# Reading the interface of a minibinder for V-type proton ATPase subunit E 1

The surface this binder covers on V-type proton ATPase subunit E 1 is mostly helical, a stretch of nonpolar side chains bordered by charged and polar ones. The binder, 89 residues long, lays its second helix along it, with the first and third helices alongside. All structures and binding effects here are computed predictions, not experimental findings.

Target sequence: MALSDADVQKQIKHMMAFIEQEANEKAEEIDAKAEEEFNIEKGRLVQTQRLKIMEYYEKKEKQIEQQKKIQMSNLMNQARLKVLRARDDLITDLLNEAKQRLSKVVKDTTRYQVLLDGLVLQGLYQLLEPRMIVRCRKQDFPLVKAAVQKAIPMYKIATKNDVDVQIDQESYLPEDIAGGVEIYNGDRKIKVSNTLESRLDLIAQQMMPEVRGALFGANANRKFLD

Starting binder: DDAMSLFKKVAKMLSPLFQNGDDSIILVLLDISIIFLEVILEKAKKLLKDDDDGDGDGRRRLREVIFILTIIRRWLRRLRRIVRRRLRR

The predicted pose of the binder on its target:
């Protein structure tokens, strides 16, 4: 029972087919492992990128929220300033209207004479100097002269001191003021401003907290937006 | 409250003058104070008129302020008349 050349060739072909199938199976095993490792690494990278993207947007969201808070605070401050400016503008308009009405009082010479008498006398009592100089408008000179002549004996009785009161005829007050007088000591270093505008401003400063409260409410004097 | 604060302020400003003041000085203060109150009163009336959409508390406060200021103005005008009569003698 001798093997033929055909039998030997047949066994060689079976051995070659077996080796080829074994190589093919090994190659498929290597490819499957490579695909599995690729998919695992791909999944890991996708998750890492997802976490980085989420962290970036979380940080950005916090930054936007903080910027929103700052912007809201700035808008509220701008609104507060606008309210404060509108209230101040109304007060300024109020004072200007009062000054215009004061200028109408001086048109009645009888009323103006009485006002000047009081303004001159009050100025003398406030200054209390042995020599005083009165400034007035040029048009007011006759009325102020009469007011000074009345004031000197009243001052002497009240203070028991003599006084020398002169009217400055070289430097009159501007003609565009509403009226009143300015009184200086002899060396012109001390001034009492008894113009109508100055007296209105003094009264307004004394009454301003109460005026603001009456017009704008109880919180207007401290913090207007509380 | 706010209107009463104005009344108290006016009384506080006038009190020392009636004790020590000359009638001509008192008259100056009264004339200027009356003009100032008249302007305040007009501004309060304008605020009330222009506040069509205002809240009820704000409008009620302004009505109360206008009422009290009107009384104060009448009181000051009466005092001014009294002082003018004394000054004429």
């Amino acid at each position: 029972m001798a093997l033929s050349d055909a039998d030997v060739q047949k066994q060689i072909k079976h051995m070659m087919a077996f080796i080829e199938q074994e190589a093919n199976e090994k190659a498929e095993e290597i490819d499957a492992k490579a695909e599995e490792e690729f998919n695992i690494e791909k999944g890991r990278l996708v998750q890492t990128q997802r976490l980085k993207i989420m962290e970036y947007y979380e940080k950005k969201e916090k930054q936007i929220e903080q910027q929103k808070k700052i912007q809201m605070s700035n808008l509220m401050n701008q609104a507060r300033l606008k309210v404060l400016r509108a209230r101040d503008d109304l007060i300024t308009d109020l004072l200007n209207e009062a000054k215009q009405r004061l200028s109408k009082v001086v048109k009645d010479t009888t009323r103006y004479q009485v006002l000047l008498d009081g303004l001159v006398l009050q100025g003398l009592y406030q200054l209390l100097e042995p020599r005083m100089i009165v400034r007035c408008r040029k048009q007011d000179f006759p009325l102020v002269k009469a007011a000074v002549q009345k004031a000197i004996p009243m001052y002497k009785i009240a203070t028991k001191n003599d006084v020398d009161v002169q009217i400055d005829q070289e430097s009159y007050l501007p003609e565009d003021i509403a009226g009143g007088v300015e009184i200086y000591n002899g060396d012109r270093k001390i001034k009492v401003s008894n113009t109508l505008e100055s007296r209105l401003d003094l009264i307004a400063q004394q009454m301003m907290p109460e005026v603001r409260g009456a017009l704008f409410g109880a919180n207007a004097n401290r913090k207007f937006l509380d | 409250d706010d209107a009463m604060s104005l009344f108290k302020k006016v009384a506080k400003m006038l009190s020392p003058l009636f004790q020590n003041g000359d009638d001509s000085i008192i008259l100056v203060l009264l004339d200027i104070s009356i003009i100032f109150l008249e302007v305040i009163l007009e501004k309060a009336k304008k605020l009330l008129k222009d506040d069509d959409d205002g809240d009820g508390d704000g409008r009620r406060r302004l009505r109360e302020v206008i009422f009290i200021l009107t009384i104060i103005r009448r009181w000051l005008r009466r005092l001014r008349r009294i002082v003018r009569r004394r000054l004429r003698r």

Each candidate is made from, and compared with, the best design so far, called the parent sequence. Mutations always refer to the binder.

## 1. E42P

Does E42P raise, lower or preserve predicted binding? It lowers it sharply. Binder Glu42, in helix 2, forms a salt bridge with target Arg101, whereas the proline candidate has no reliable docked position. Proline removes the charge and disrupts helical hydrogen bonding, and either could be responsible.

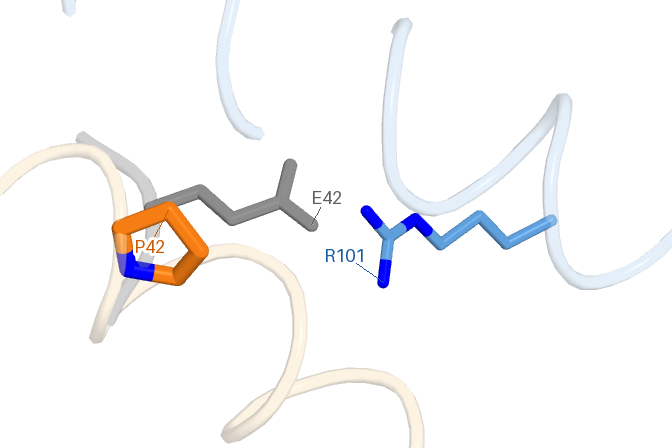
E42P beside target Arg101, with the old side chain gray, the new one orange and target residues blue. Only one of the repeated predictions is pictured each time, with dashes for its possible hydrogen bonds; a bond that most other predictions lack is treated as absent in the text.

## 2. F36M

What does F36M mean for predicted binding? Binding is reduced. Binder Phe36, in helix 2, rests against target Leu94, Leu200, Ile203, Ala204, Met207 and Val211. Methionine keeps Leu200 and Ala204 and reaches Leu95 but gives up the rest, while helix 1 loses contacts too. A flexible chain probably fills this nonpolar pocket less well than a broad ring.

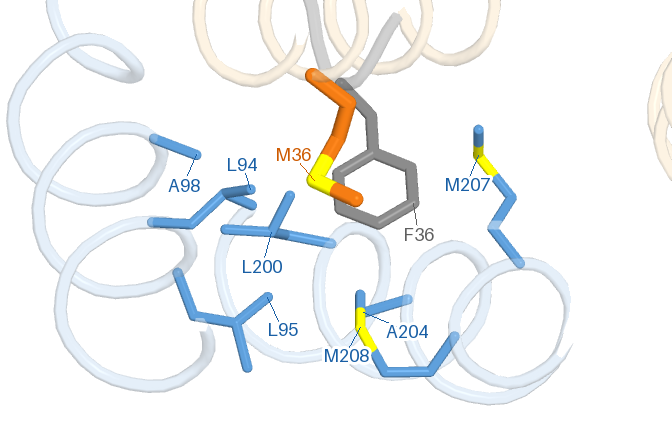
F36M among target Leu94, Leu95, Leu200, Ala204 and Met207.

## 3. D22F/I25M/S33V/V39E

Could D22F/I25M/S33V/V39E cost the binder some grip? Yes, the predicted grip loosens greatly, and no dependable pose emerges. In the parent sequence, loop residue Asp22 touches target Leu121. On helix 2, Ile25 meets target Gly118, Leu121 and Gln122, Ser33 grazes Ile203, and Val39 lies against Leu94, Glu97, Ala98 and Arg101. Burying a glutamate near Glu97 may be costly, but no mutation can be singled out.

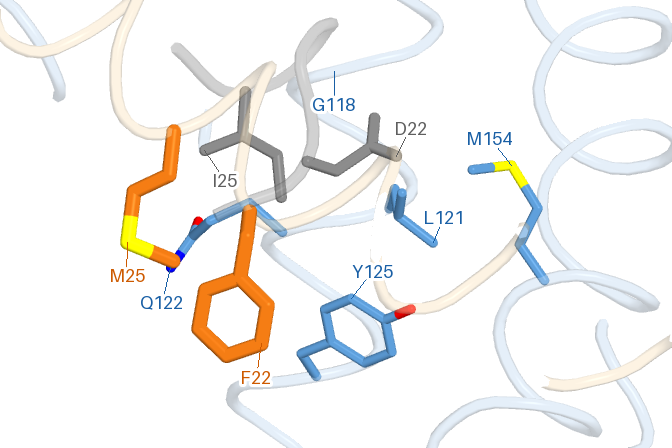
I25M and D22F, overlaid on the parent's pose, near target Gly118, Leu121 and Gln122.

## 4. V39I

Is binding preserved with V39I? No, it is predicted to fall steeply. Isoleucine touches the same target residues as valine. Binder Lys43 gains a salt bridge to target Glu97, but binder Phe36 loses Ile203 and Leu47 loses Leu90. The extra carbon may nudge helix 2 out of place.

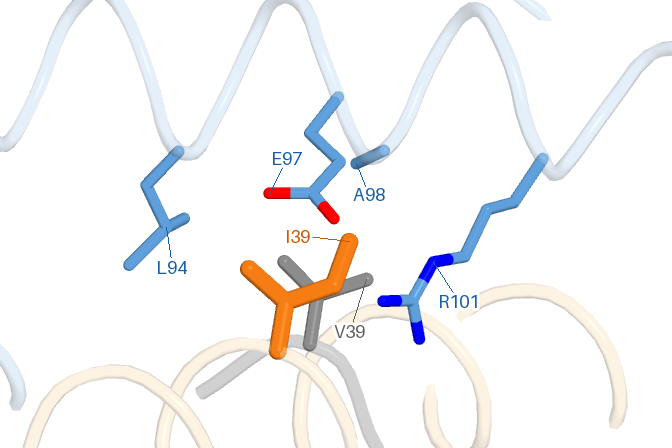
V39I against target Leu94, Glu97, Ala98 and Arg101.

## 5. V10T

Does V10T strengthen, weaken or maintain binding in the model? It strengthens it, and the mutation joins the parent sequence. At this helix 1 position, valine and the similarly shaped but more polar threonine both only brush target Met207. The contacts do not explain the gain.

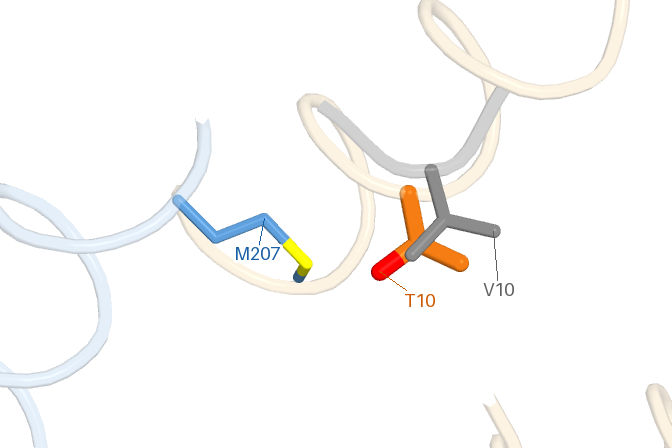
V10T near target Met207.

## 6. K9R/S24E/I35V/I40L

What is the expected consequence of K9R/S24E/I35V/I40L? Much weaker binding. Binder Arg9 keeps lysine's hydrogen bond to the backbone of target Gln206 and adds a salt bridge to Glu210, while Leu40 adds target Leu215 to Leu94 and Val211. However, position 24 leaves target Val114, the shorter Val35 no longer reaches Arg101, and binder Phe36 loses Ile203. The lost packing may outweigh the additions, though the cause is not isolated.

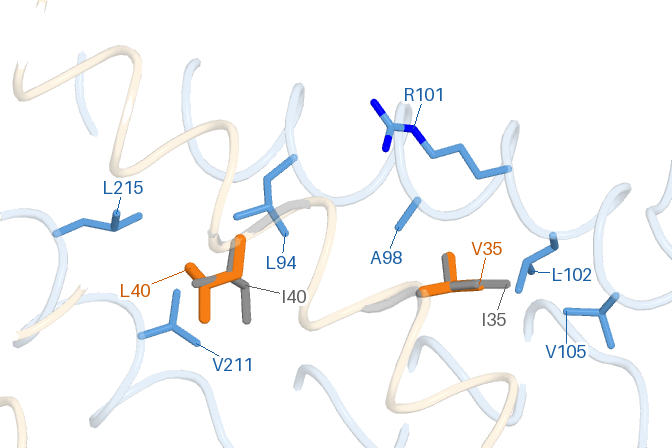
I35V and I40L with target Leu94, Ala98, Arg101, Leu102, Val211 and Leu215.

## 7. V39I

Could V39I loosen the grip now that the parent sequence carries Thr10? Yes, the modelled grip loosens markedly. Position 39 again keeps its partners, and the losses appear elsewhere: binder Asp31, Ile32 and Phe36 part from target Val105, Leu196 and Leu200, respectively. Both attempts suggest there is little spare room here.

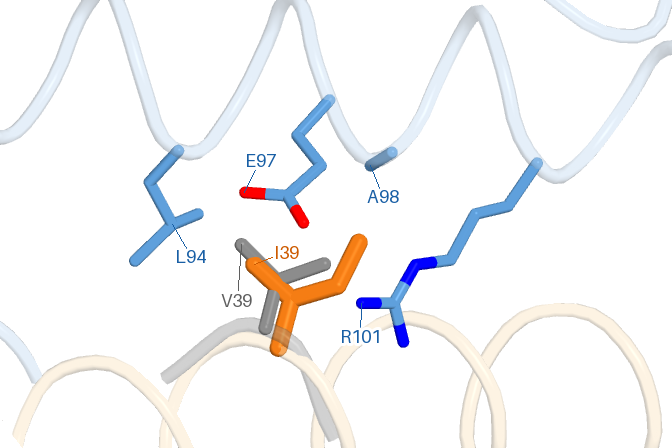
V39I with target Leu94, Glu97, Ala98 and Arg101.

## 8. L47V

Does the L47V candidate preserve binding? No, predicted binding drops a long way, and the binder cannot be placed with confidence. Binder Leu47, toward the end of helix 2, contacts target Leu90 and Leu215. Valine is shorter and less suited to helices, so it may fail to bridge them.

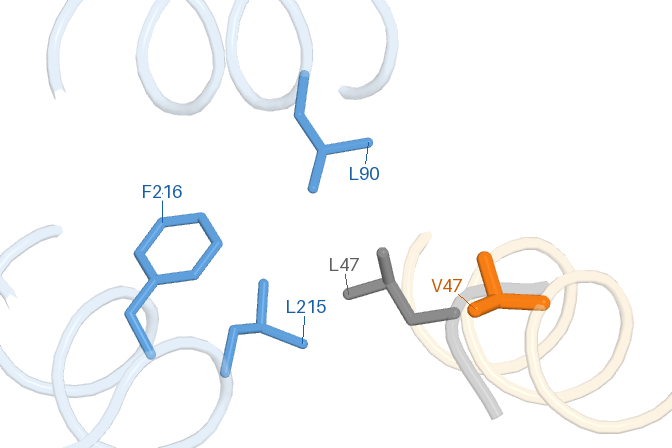
L47V near target Leu90, Leu215 and Phe216.

## 9. F36I

Does F36I raise, lower or preserve computed binding? It lowers it drastically. Binder Phe36 spans the target pocket from Leu94 and Leu95 across to Met207 and Val211, but isoleucine yields no trustworthy pose. Since methionine also falls short, nonpolar character alone seems insufficient without the ring's size and shape.

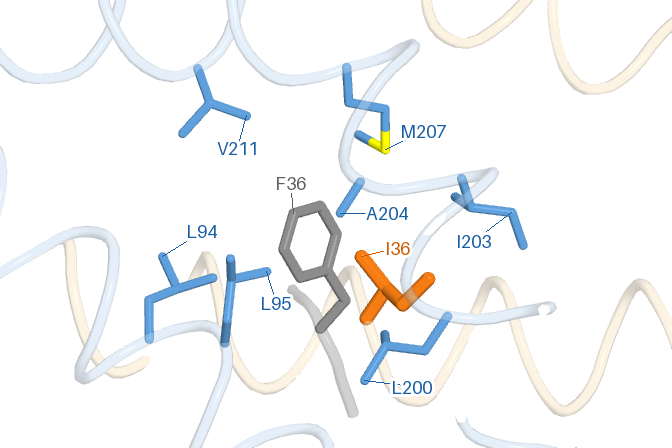
F36I amid target Leu94, Leu95, Leu200, Ile203, Ala204, Met207 and Val211.

## 10. I25F

What does I25F do to predicted binding? It enhances it, and Phe25 is carried forward. In the current parent sequence, binder Ile25, early in helix 2, touches only target Gln122. Phenylalanine keeps that contact and extends to Gly118, Leu119 and Arg199, although binder Phe36 loses Ile203. Glycine has no side chain, which plausibly leaves room for a ring to lie flat.

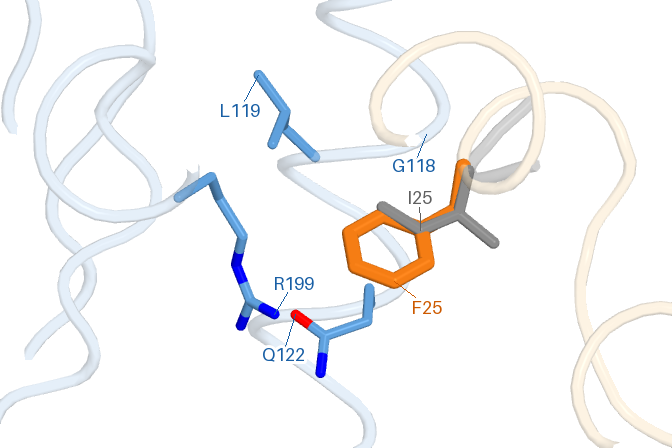
I25F with target Gly118, Leu119, Gln122 and Arg199.

## 11. S24E

Could S24E alone cost some grip? Yes, the grip is expected to loosen. Binder Ser24 touches target Val114, whereas glutamate moves to Asp117. Binder Asp31 trades target Val105 for Leu115, and neighbouring Phe25 loses Gly118 and Leu119. That disturbed packing may account for the decline.

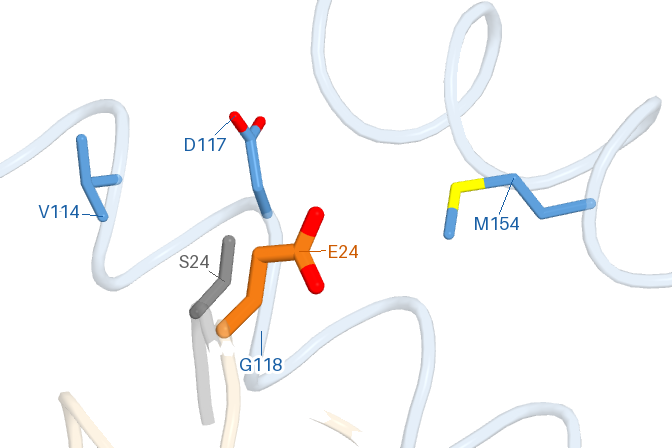
S24E near target Val114, Asp117 and Gly118.

## 12. D2E/V28A/R80Q/R84W

Is binding preserved with D2E/V28A/R80Q/R84W? It is preserved and improved in the prediction, so all four mutations are kept. The longer binder Glu2 retains target Gly213 and hydrogen bonds to the backbone of Ala218. Ala28 still meets target Leu115 and Leu119, and its neighbours gain contacts, Leu27 with Arg111 and Leu115, and Leu29 with Arg199.

On helix 3, Gln80 skims target Arg111, where arginine had no steady contact. Trp84 replaces a positive charge close to Arg111 with a ring that lies against it and Val114. Relieving that repulsion may help, but the credit belongs to the group.

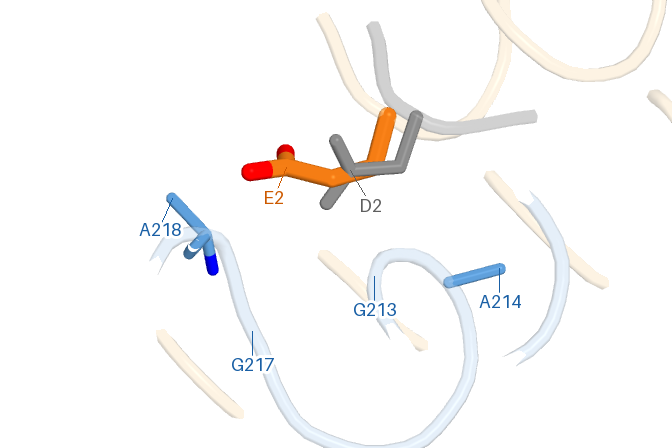
D2E beside target Gly213, Ala214, Gly217 and Ala218.

## 13. P16E/S24E

Does P16E/S24E raise, lower or preserve modelled binding? It raises it, and both mutations enter the parent sequence. Binder position 16 has no lasting target contact before or after, though removing proline may steady helix 1. Glu24 now keeps target Val114 while reaching Asp117, and binder Leu6 loses Val211 and Ala214. S24E alone was unfavorable in an earlier parent, so either P16E or the changed background could make the difference.

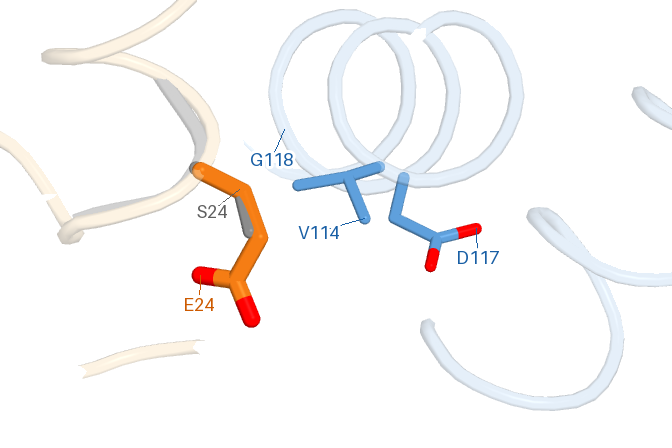
S24E alongside target Val114, Asp117 and Gly118.

## 14. F36G

What follows for predicted binding from F36G? It is greatly reduced, with no convincing pose. Glycine removes the entire side chain that sat among target Leu94, Leu200, Met207 and their neighbours. It probably both empties the pocket and makes helix 2 more flexible.

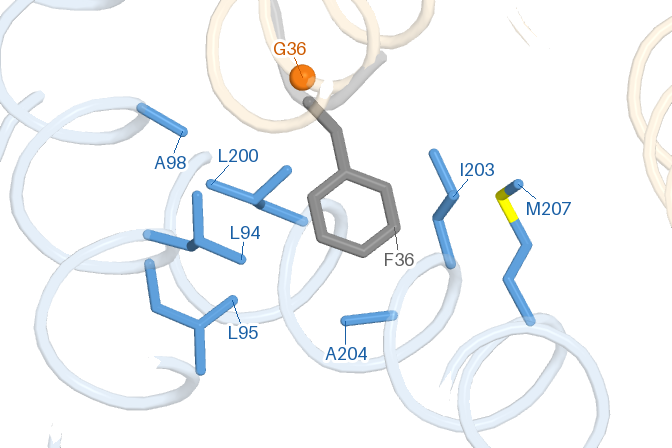
F36G facing target Leu94, Leu95, Leu200, Ile203, Ala204 and Met207.

## 15. S5T/L27K/I35N/K43I

Could S5T/L27K/I35N/K43I weaken the binder's hold? Yes, the predicted hold weakens severely, leaving the pose uncertain. In the parent sequence, Ser5 grazes target Glu210, Leu27 meets Arg111 and Leu115, Ile35 covers Ala98, Arg101 and Leu102, and Lys43 lies along Leu90 and Leu94. Lysine near Arg111 and polar asparagine on a nonpolar patch are plausible culprits, but neither is tested alone.

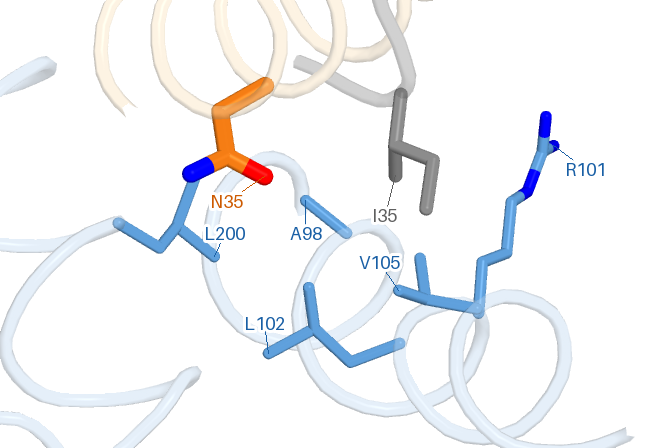
I35N, overlaid on the parent's pose, near target Ala98, Arg101 and Leu102.

## What this target wants

The best design is candidate 13, which carries D2E/V10T/P16E/S24E/I25F/V28A/R80Q/R84W. It is predicted to bind far better than the starting binder, with a confidently modelled interface.

Final binder: DEAMSLFKKTAKMLSELFQNGDDEFILALLDISIIFLEVILEKAKKLLKDDDDGDGDGRRRLREVIFILTIIRRWLRRLQRIVWRRLRR

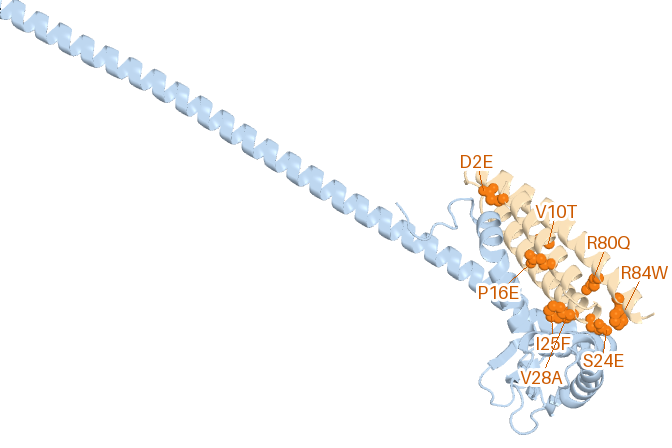
The final complex, with the target pale blue, the binder pale orange and side chains that differ from the start as orange spheres.

The predictions favor a closely fitted nonpolar face on binder helix 2: phenylalanine at 36 for the pocket around target Leu94, Leu200 and Met207, compact valine at 39, leucine at 47, and a ring at 25 over target Gly118 and Leu119. Binder Ile32, Ile35 and Ile40 complete this face.

Around it, the favored design pairs binder Asp31 and Glu42 with target Arg111 and Arg101, and binder Glu2, Lys9 and Arg61 hydrogen bond to the target backbone. Uncharged residues at 80 and 84 are favored as part of a group, while glutamate at 24 depends on its context.

The predictions argue against shrinking or reshaping Phe36, enlarging Val39, shortening Leu47 or putting proline at 42. More tentatively, they discourage polar residues on the buried face and positive charges beside target Arg111.